The target is a plasmid maintenance system killer protein from Bacillota. Its binding site is a largely helical, lysine-rich surface with a short neighbouring loop and a few strand residues, and the binder is an antibody Fv.

Target sequence: MEIGYDKPKLEKYFDNYTEMQKKIGPPLTKCVKLRINQLGAATTFQEYLDIGLGKPHDLSGVDHGCYGISLTANYRLVVYPDADDLSSESLSNCKKVFIKGVIDYHGSHRSVLIP

Starting Fv: VH: EVQLVESGGGLVQPGGSLRLSCAASGFSISNNDIHWVRQAPGKGLEWVASIYLEFGSTYYADSVKGRFTISADTSKNTAYLQMNSLRAEDTAVYYCARLGDEPESFVYFVYWGQGTLVTVSS VL: DIQMTQSPSSLSASVGDRVTITCRASQSIGDNLAWYQQKPGKAPKLLIYSASNLQSGVPSRFSGSRSGTDFTLTISSLQPEDFATYYCQQWYGVSFTFGQGTKVEIK

Here is the predicted structure of the unmutated complex.
């Protein structure tokens, strides 16, 4: 799929993993790199969901309309499809995904690591 | 199969220097990571240093920062730990280690060498 | 810095016993914890990752769990090959921190 960014400043990190690893550390950056490659390899968003890599699931609250993709432990790559809705029909035609960020979900806490 | 073999340990006086080697086989270090973890006699494990060749970055525990330098020679598939200004508390078995290959293990030490003993004593 | 406190520091047990080892983090780390087994004269071996998941090839008698900042390694029925020292380990950013270890000895 084509990969876009929710905010322009995300490009600083996702176009330069050397900068990302300074902010979140090398091990977590390696996880991000893998998930980005997997997203890039899928043809549609529904195809990515059907494969199930990183156990993607829809999010609620402030992240409504987004999917969380496991990086490791409590860390998630948060994305949303370039689609009108989240129906399987719409996602089967979705060929672009937007990166929202790298977010730490643990306990009752939500911490944005990237951006 | 992934293998890590440490060498270069020995007896050295306080204030002295020693260089440890970690020879890797079964993978290329140029897109990977090497770490040093030490264990003082009868004590627990302590992370010492990391090199991430994929990112060209190095990191050190506070206890060794400024005294130890981690490096690598990709043509020899070998990482090094240069230890300077050695102290009695640096006496330990030094293991080299690598993180896992699977997403679930990218942040945990899956591969270990057998260790090399460094003794810092008068 | 995050500190990891293991308890007990040692214990004596018999083959077949249920053994429980605890690791406490000084602050919330979520599930960012691993357990290692180390036998005398050998390198550590990864047993449990992300608090509760068994590494490939690890017997099912080993299990891990978390309650808040308290992590537990359980051996449901101790075997002769399980007499070893066990370490918890967390990671954060660029650093790795081990607990001080728990030695499991034959009674």

Residues are numbered sequentially along each chain, without an antibody numbering scheme. The structures and binding effects, however plausible, are predictions and have not been measured.

At the start, heavy-chain Tyr52, Phe55 and Tyr59 gather around target Pro26, while heavy-chain Phe106 lies against target Lys30, Cys31 and Leu34. Heavy-chain Asp33 and Glu54 form salt bridges with target Lys30 and Lys33, respectively. Light-chain Trp91 meets target Leu28 and Tyr75.

## Trial 1: heavy-chain P103E

With P103E in CDR-H3, the Fv is predicted to bind about as well as the starting design. Proline rests against target Leu34, and glutamate keeps that contact while adding a salt bridge to target Arg35. Elsewhere, heavy-chain Phe55 reaches target Lys30, and heavy-chain Val107 loses target Thr72. The new charge pair may only repay the cost of stripping water from it. The starting design remains the current lead.

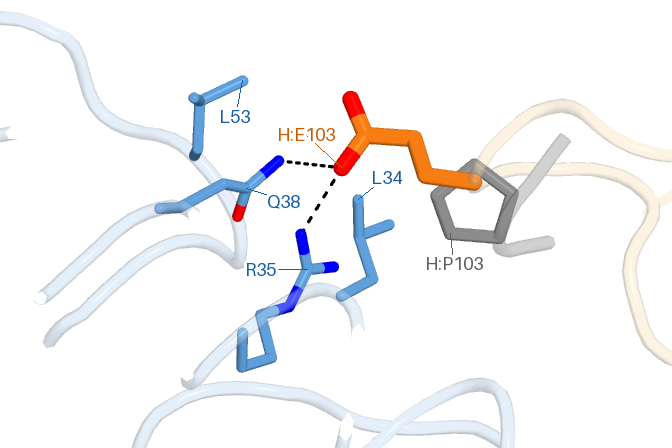
Heavy-chain P103E, with the old side chain in gray, the new one in orange, and target Leu34, Arg35, Gln38 and Leu53 in blue. Throughout, dashed lines are the polar contacts of just the one model drawn; the text follows the consensus of the predictions, so the two can differ.

## Trial 2: heavy-chain L99D + light-chain G30E

Predicted affinity goes down with L99D + G30E. In CDR-H3, Leu99 gives up a nonpolar contact with target Pro27, and the aspartate pairs with target Lys30 instead. In CDR-L1, Gly30 only grazes target Asn74 and His106, whereas glutamate lies against His106.

Other contacts shift too, including a new salt bridge from heavy-chain Glu104 to target Arg35. Losing the leucine, losing the glycine, or both could outweigh the added charge pairs. Neither substitution is kept.

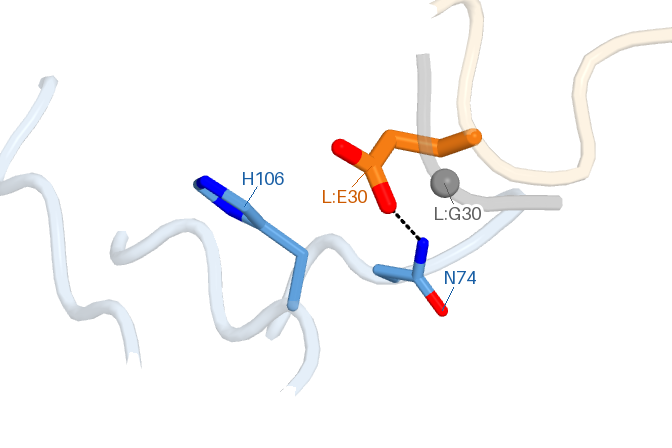
Light-chain G30E beside target Asn74 and His106.

## Trial 3: heavy-chain Y59Q

For Y59Q in CDR-H2, modelled binding comes out roughly level with the current lead. Tyr59 hydrogen-bonds to target Gln21 and leans on target Pro26, while glutamine makes no lasting contact. Meanwhile, heavy-chain Phe55 picks up target Lys30, and heavy-chain Glu104 gains a backbone hydrogen bond with target Thr72. These may compensate, or the tyrosine's contacts may be worth little. Tyr59 stays.

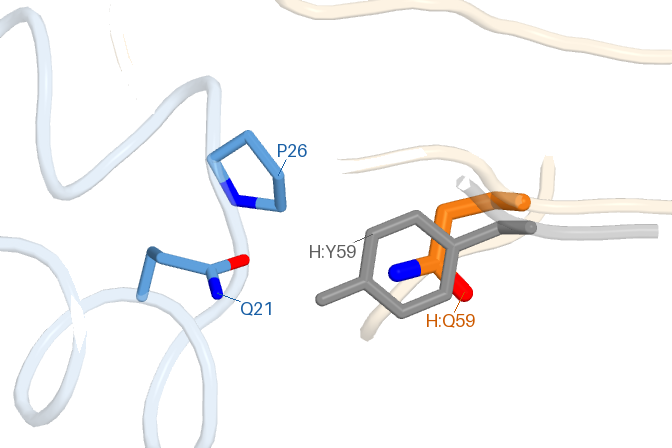
Heavy-chain Y59Q with target Gln21 and Pro26.

## Trial 4: light-chain G30V

Expected affinity after G30V is reduced. Valine turns glycine's glancing approach to target Asn74 and His106 into firmer contact, so the contacts alone do not explain the loss. Glycine can adopt backbone angles that other residues find costly, and CDR-L1 may need that freedom. This would also fit the glutamate in trial 2. The substitution is dropped.

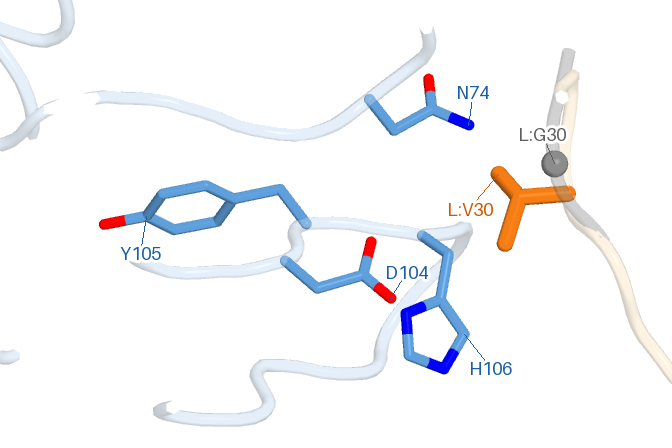
Light-chain G30V near target Asn74, Asp104, Tyr105 and His106.

## Trial 5: light-chain G93Y

The G93Y variant is predicted to bind better than the current lead. Gly93 in CDR-L3 only skims target residues Ile24 through Pro27. Tyrosine settles against target Lys22, Ile24 and Gly25 and hydrogen-bonds to the backbone of Lys22.

The ring probably fills open space where one target helix ends, and helix ends often expose backbone groups that can take a hydrogen bond. G93Y is carried forward into the new current lead.

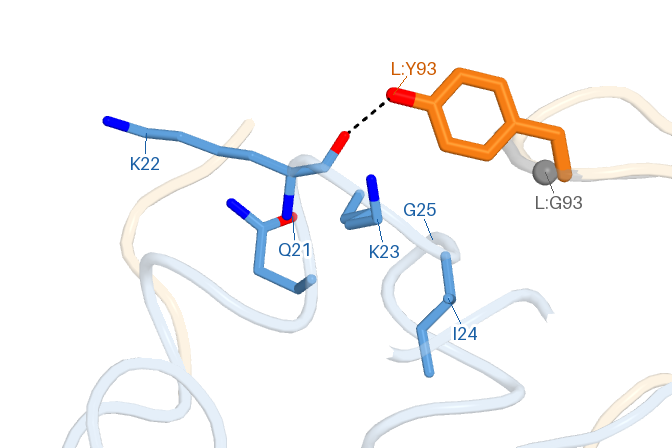
Light-chain G93Y with target Gln21, Lys22, Lys23, Ile24 and Gly25.

## Trial 6: heavy-chain S57R + light-chain Y93E

Predicted affinity drops sharply with S57R + Y93E. Glutamate at light-chain position 93 loses all of the tyrosine's contacts and finds no steady partner, despite the nearby target lysines. In CDR-H2, Ser57 hydrogen-bonds to target Gln21, whereas arginine merely lies against it and brings a positive charge close to target Lys22. Lost packing and repulsion are both plausible costs, though their shares cannot be separated. Both substitutions are discarded.

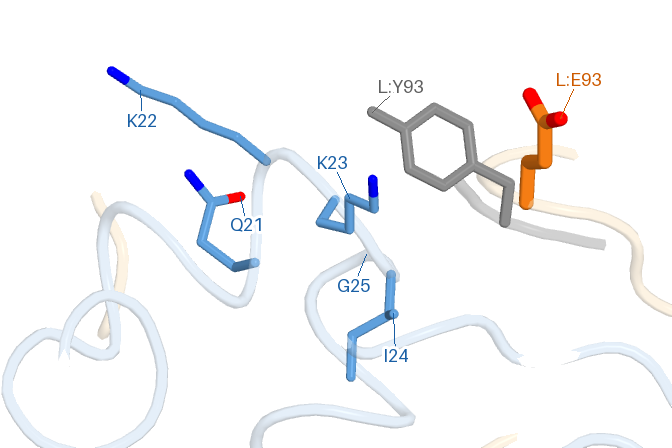
Light-chain Y93E beside the target stretch from Gln21 to Gly25.

## Trial 7: heavy-chain F106W + light-chain V94Y

For F106W + V94Y, computed binding shows a loss against the current lead. Tryptophan in CDR-H3 meets the same target residues as phenylalanine: Lys30, Cys31 and Leu34. In CDR-L3, Val94 brushes target Gly25 and Pro26, and tyrosine brushes only Pro26. Both side chains grow without finding new partners, but the contacts do not show which one is costly. The current lead is unchanged.

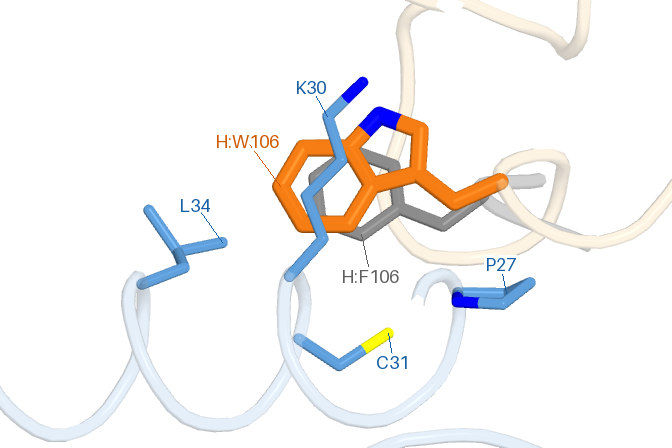
Heavy-chain F106W with target Pro27, Lys30, Cys31 and Leu34.

## Trial 8: heavy-chain N31D + light-chain V94Y

Predicted affinity after N31D + V94Y is essentially unchanged. Position 31 in CDR-H1 makes no steady target contact as either asparagine or aspartate, and light-chain Tyr94 again only grazes target Pro26. Heavy-chain Phe55 gains a backbone hydrogen bond with target Thr18 and a contact with target Lys30, while light-chain Asn32 loses target Ala73.

Since V94Y is tolerated here, suspicion for trial 7 leans toward F106W, although N31D could be masking a cost. Neither substitution is carried forward.

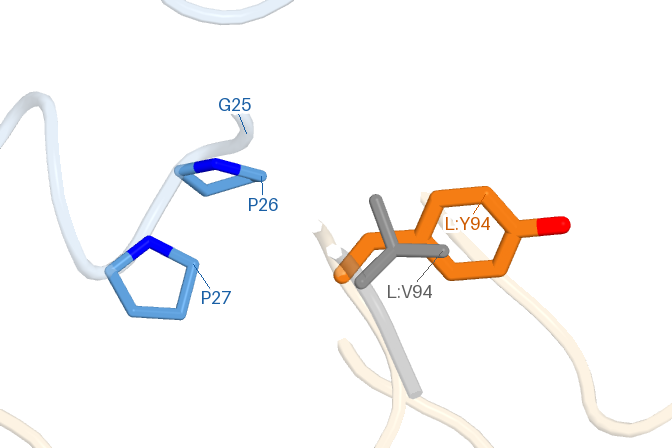
Light-chain V94Y near target Gly25, Pro26 and Pro27.

## Trial 9: heavy-chain Y52W + Y59F

With Y52W + Y59F in CDR-H2, the Fv is modelled to bind much like the current lead. Trp52 covers target Pro26 and Pro27 as the tyrosine does. Phe59 keeps the Pro26 contact but has no hydroxyl to offer target Gln21, and heavy-chain Ser57 loses its hydrogen bond to that residue too. This suggests that the Gln21 bonds are modest contributors, unless the tryptophan offsets their loss. Both tyrosines stay.

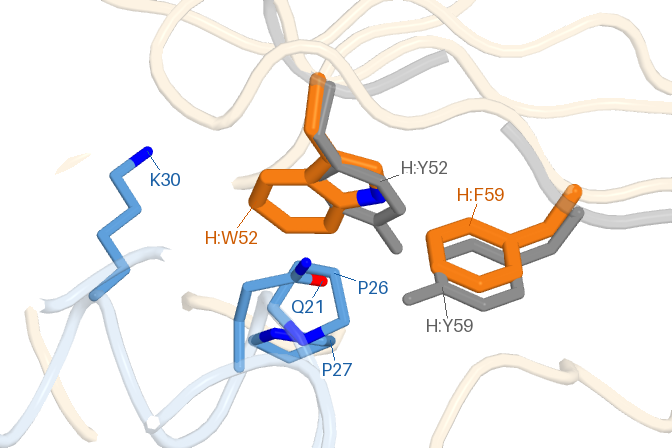
Heavy-chain Y52W + Y59F with target Gln21, Pro26, Pro27 and Lys30.

## Trial 10: light-chain I29R + S50F

Predicted affinity goes up with I29R + S50F. In CDR-L1, isoleucine and arginine make the same backbone hydrogen bond with target Asn74. In CDR-L2, Ser50 hardly reaches target Ala73, whereas phenylalanine sits against it. Light-chain Trp91 also gains a contact with target Thr72.

An aromatic ring covering alanine's methyl group is the more visible explanation, but the arginine could help by adjusting its loop, so the credit belongs to the pair. Both join G93Y in the current lead.

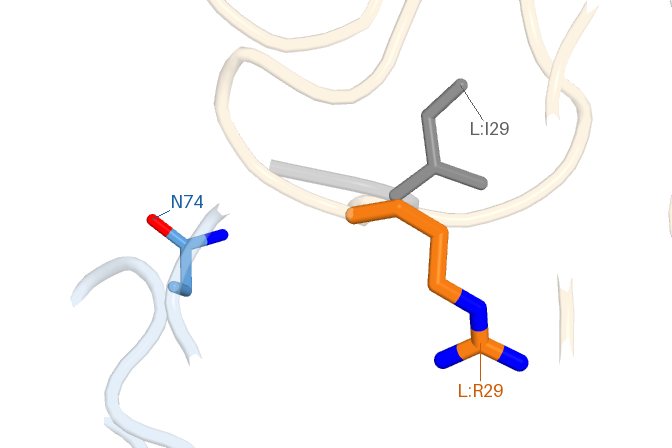
Light-chain I29R beside target Asn74.

## Trial 11: heavy-chain N31D + F106W

For N31D + F106W, modelled binding falls below the current lead. Position 31 still has no steady partner, and Trp106 again matches phenylalanine's contacts with target Lys30, Cys31 and Leu34. This time, the salt bridge from heavy-chain Asp33 to target Lys30 disappears.

Both pairs containing F106W fare worse, while their other substitutions are neutral together in trial 8. The larger ring may therefore fit poorly against this helix, though it is never tested alone. The pair is dropped.

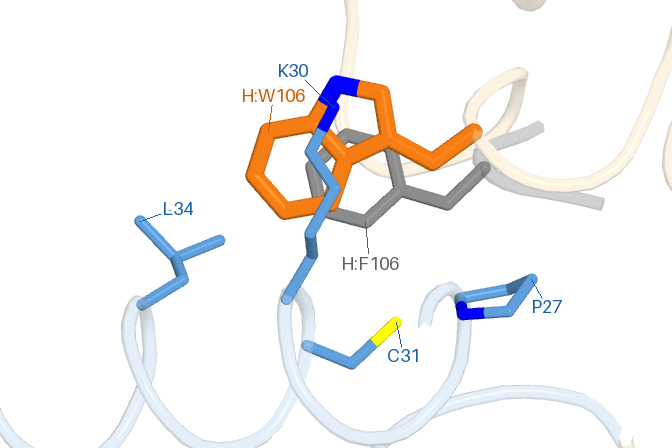
Heavy-chain F106W alongside target Pro27, Lys30, Cys31 and Leu34.

## Trial 12: light-chain V94Y

Expected affinity after V94Y alone is reduced. Valine's faint contacts with target Gly25 and Pro26 again shrink to Pro26 only. Light-chain Trp91 loses target Leu28, although heavy-chain Val107 gains target Thr72 and light-chain Ser28 gains a backbone hydrogen bond with target His106.

The extra bulk may unsettle CDR-L3. Given the neutral result in trial 8, any such cost seems to depend on the surrounding sequence. Val94 is retained.

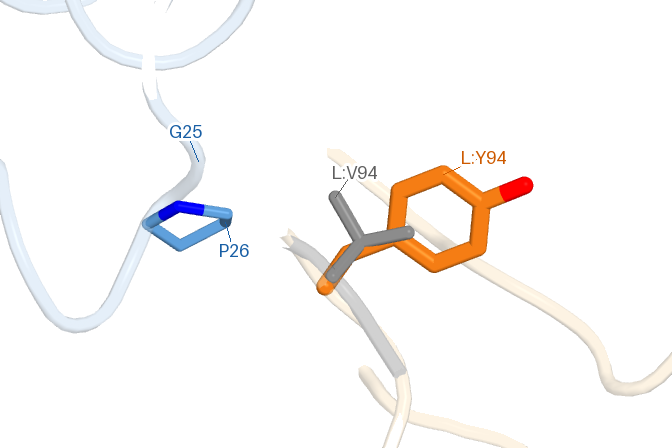
Light-chain V94Y with target Gly25 and Pro26.

## Trial 13: heavy-chain Y59K

The Y59K variant is predicted to bind far worse than the current lead. Lysine still touches target Pro26 but loses the hydrogen bond to target Gln21, and heavy-chain Val107 comes away from target Pro27.

Glutamine and phenylalanine also give up that hydrogen bond, with no clear penalty in earlier backgrounds. The likelier problem is therefore a positive charge facing a lysine-rich surface, perhaps compounded by the lost Pro27 contact. Tyr59 stays.

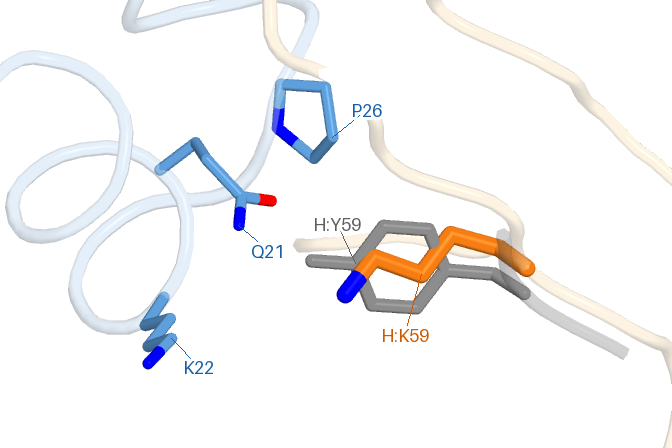
Heavy-chain Y59K near target Gln21, Lys22 and Pro26.

## Trial 14: light-chain F50S + V94Y

Computed affinity goes down with F50S + V94Y. Returning to serine replaces the ring's firm contact with target Ala73 by a faint approach to Thr72 and Ala73, while Tyr94 remains at the fringe of target Pro26. Light-chain Asn32 also loses target Ala73, and light-chain Trp91 loses target Pro27. This fits a useful role for Phe50, but V94Y alone is already unfavorable in this background. Neither substitution is kept.

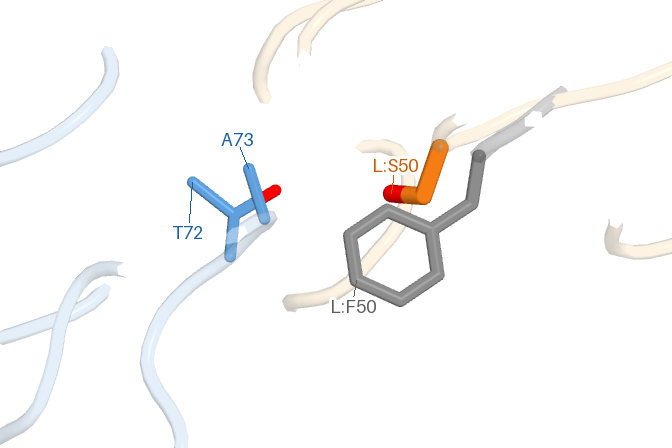
Light-chain F50S beside target Thr72 and Ala73.

## The final design and what the target wants

The best design comes from trial 10. It carries light-chain I29R + S50F + G93Y and is predicted to bind far better than the start, with a confidently modelled interface.

Final Fv: VH: EVQLVESGGGLVQPGGSLRLSCAASGFSISNNDIHWVRQAPGKGLEWVASIYLEFGSTYYADSVKGRFTISADTSKNTAYLQMNSLRAEDTAVYYCARLGDEPESFVYFVYWGQGTLVTVSS VL: DIQMTQSPSSLSASVGDRVTITCRASQSRGDNLAWYQQKPGKAPKLLIYFASNLQSGVPSRFSGSRSGTDFTLTISSLQPEDFATYYCQQWYYVSFTFGQGTKVEIK

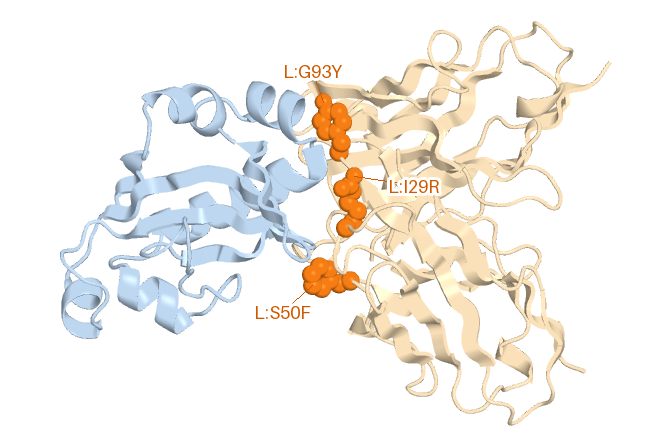
The final complex, with the target in pale blue, the binder in pale orange, and the side chains that differ from the start as orange spheres.

The predictions favor aromatic side chains where a small residue leaves target surface within reach. The clearest case is light-chain Tyr93, which combines packing with a hydrogen bond to the backbone of target Lys22. Light-chain Phe50 over target Ala73 is favored in combination with light-chain Arg29.

The rest of the modelled interface relies on heavy-chain Tyr52, Phe55 and Val107 and light-chain Trp91 around target Pro26 and Pro27, with heavy-chain Phe106 along the helix. Acidic heavy-chain Asp33 and Glu54 pair with target Lys30 and Lys33, but the variants with further salt bridges bring no predicted gain.

The predictions also favor uncharged residues at heavy-chain positions 57 and 59, and glycine at light-chain position 30. They argue against bulk that reaches no new surface, such as tyrosine at light-chain position 94 and, probably, tryptophan at heavy-chain position 106.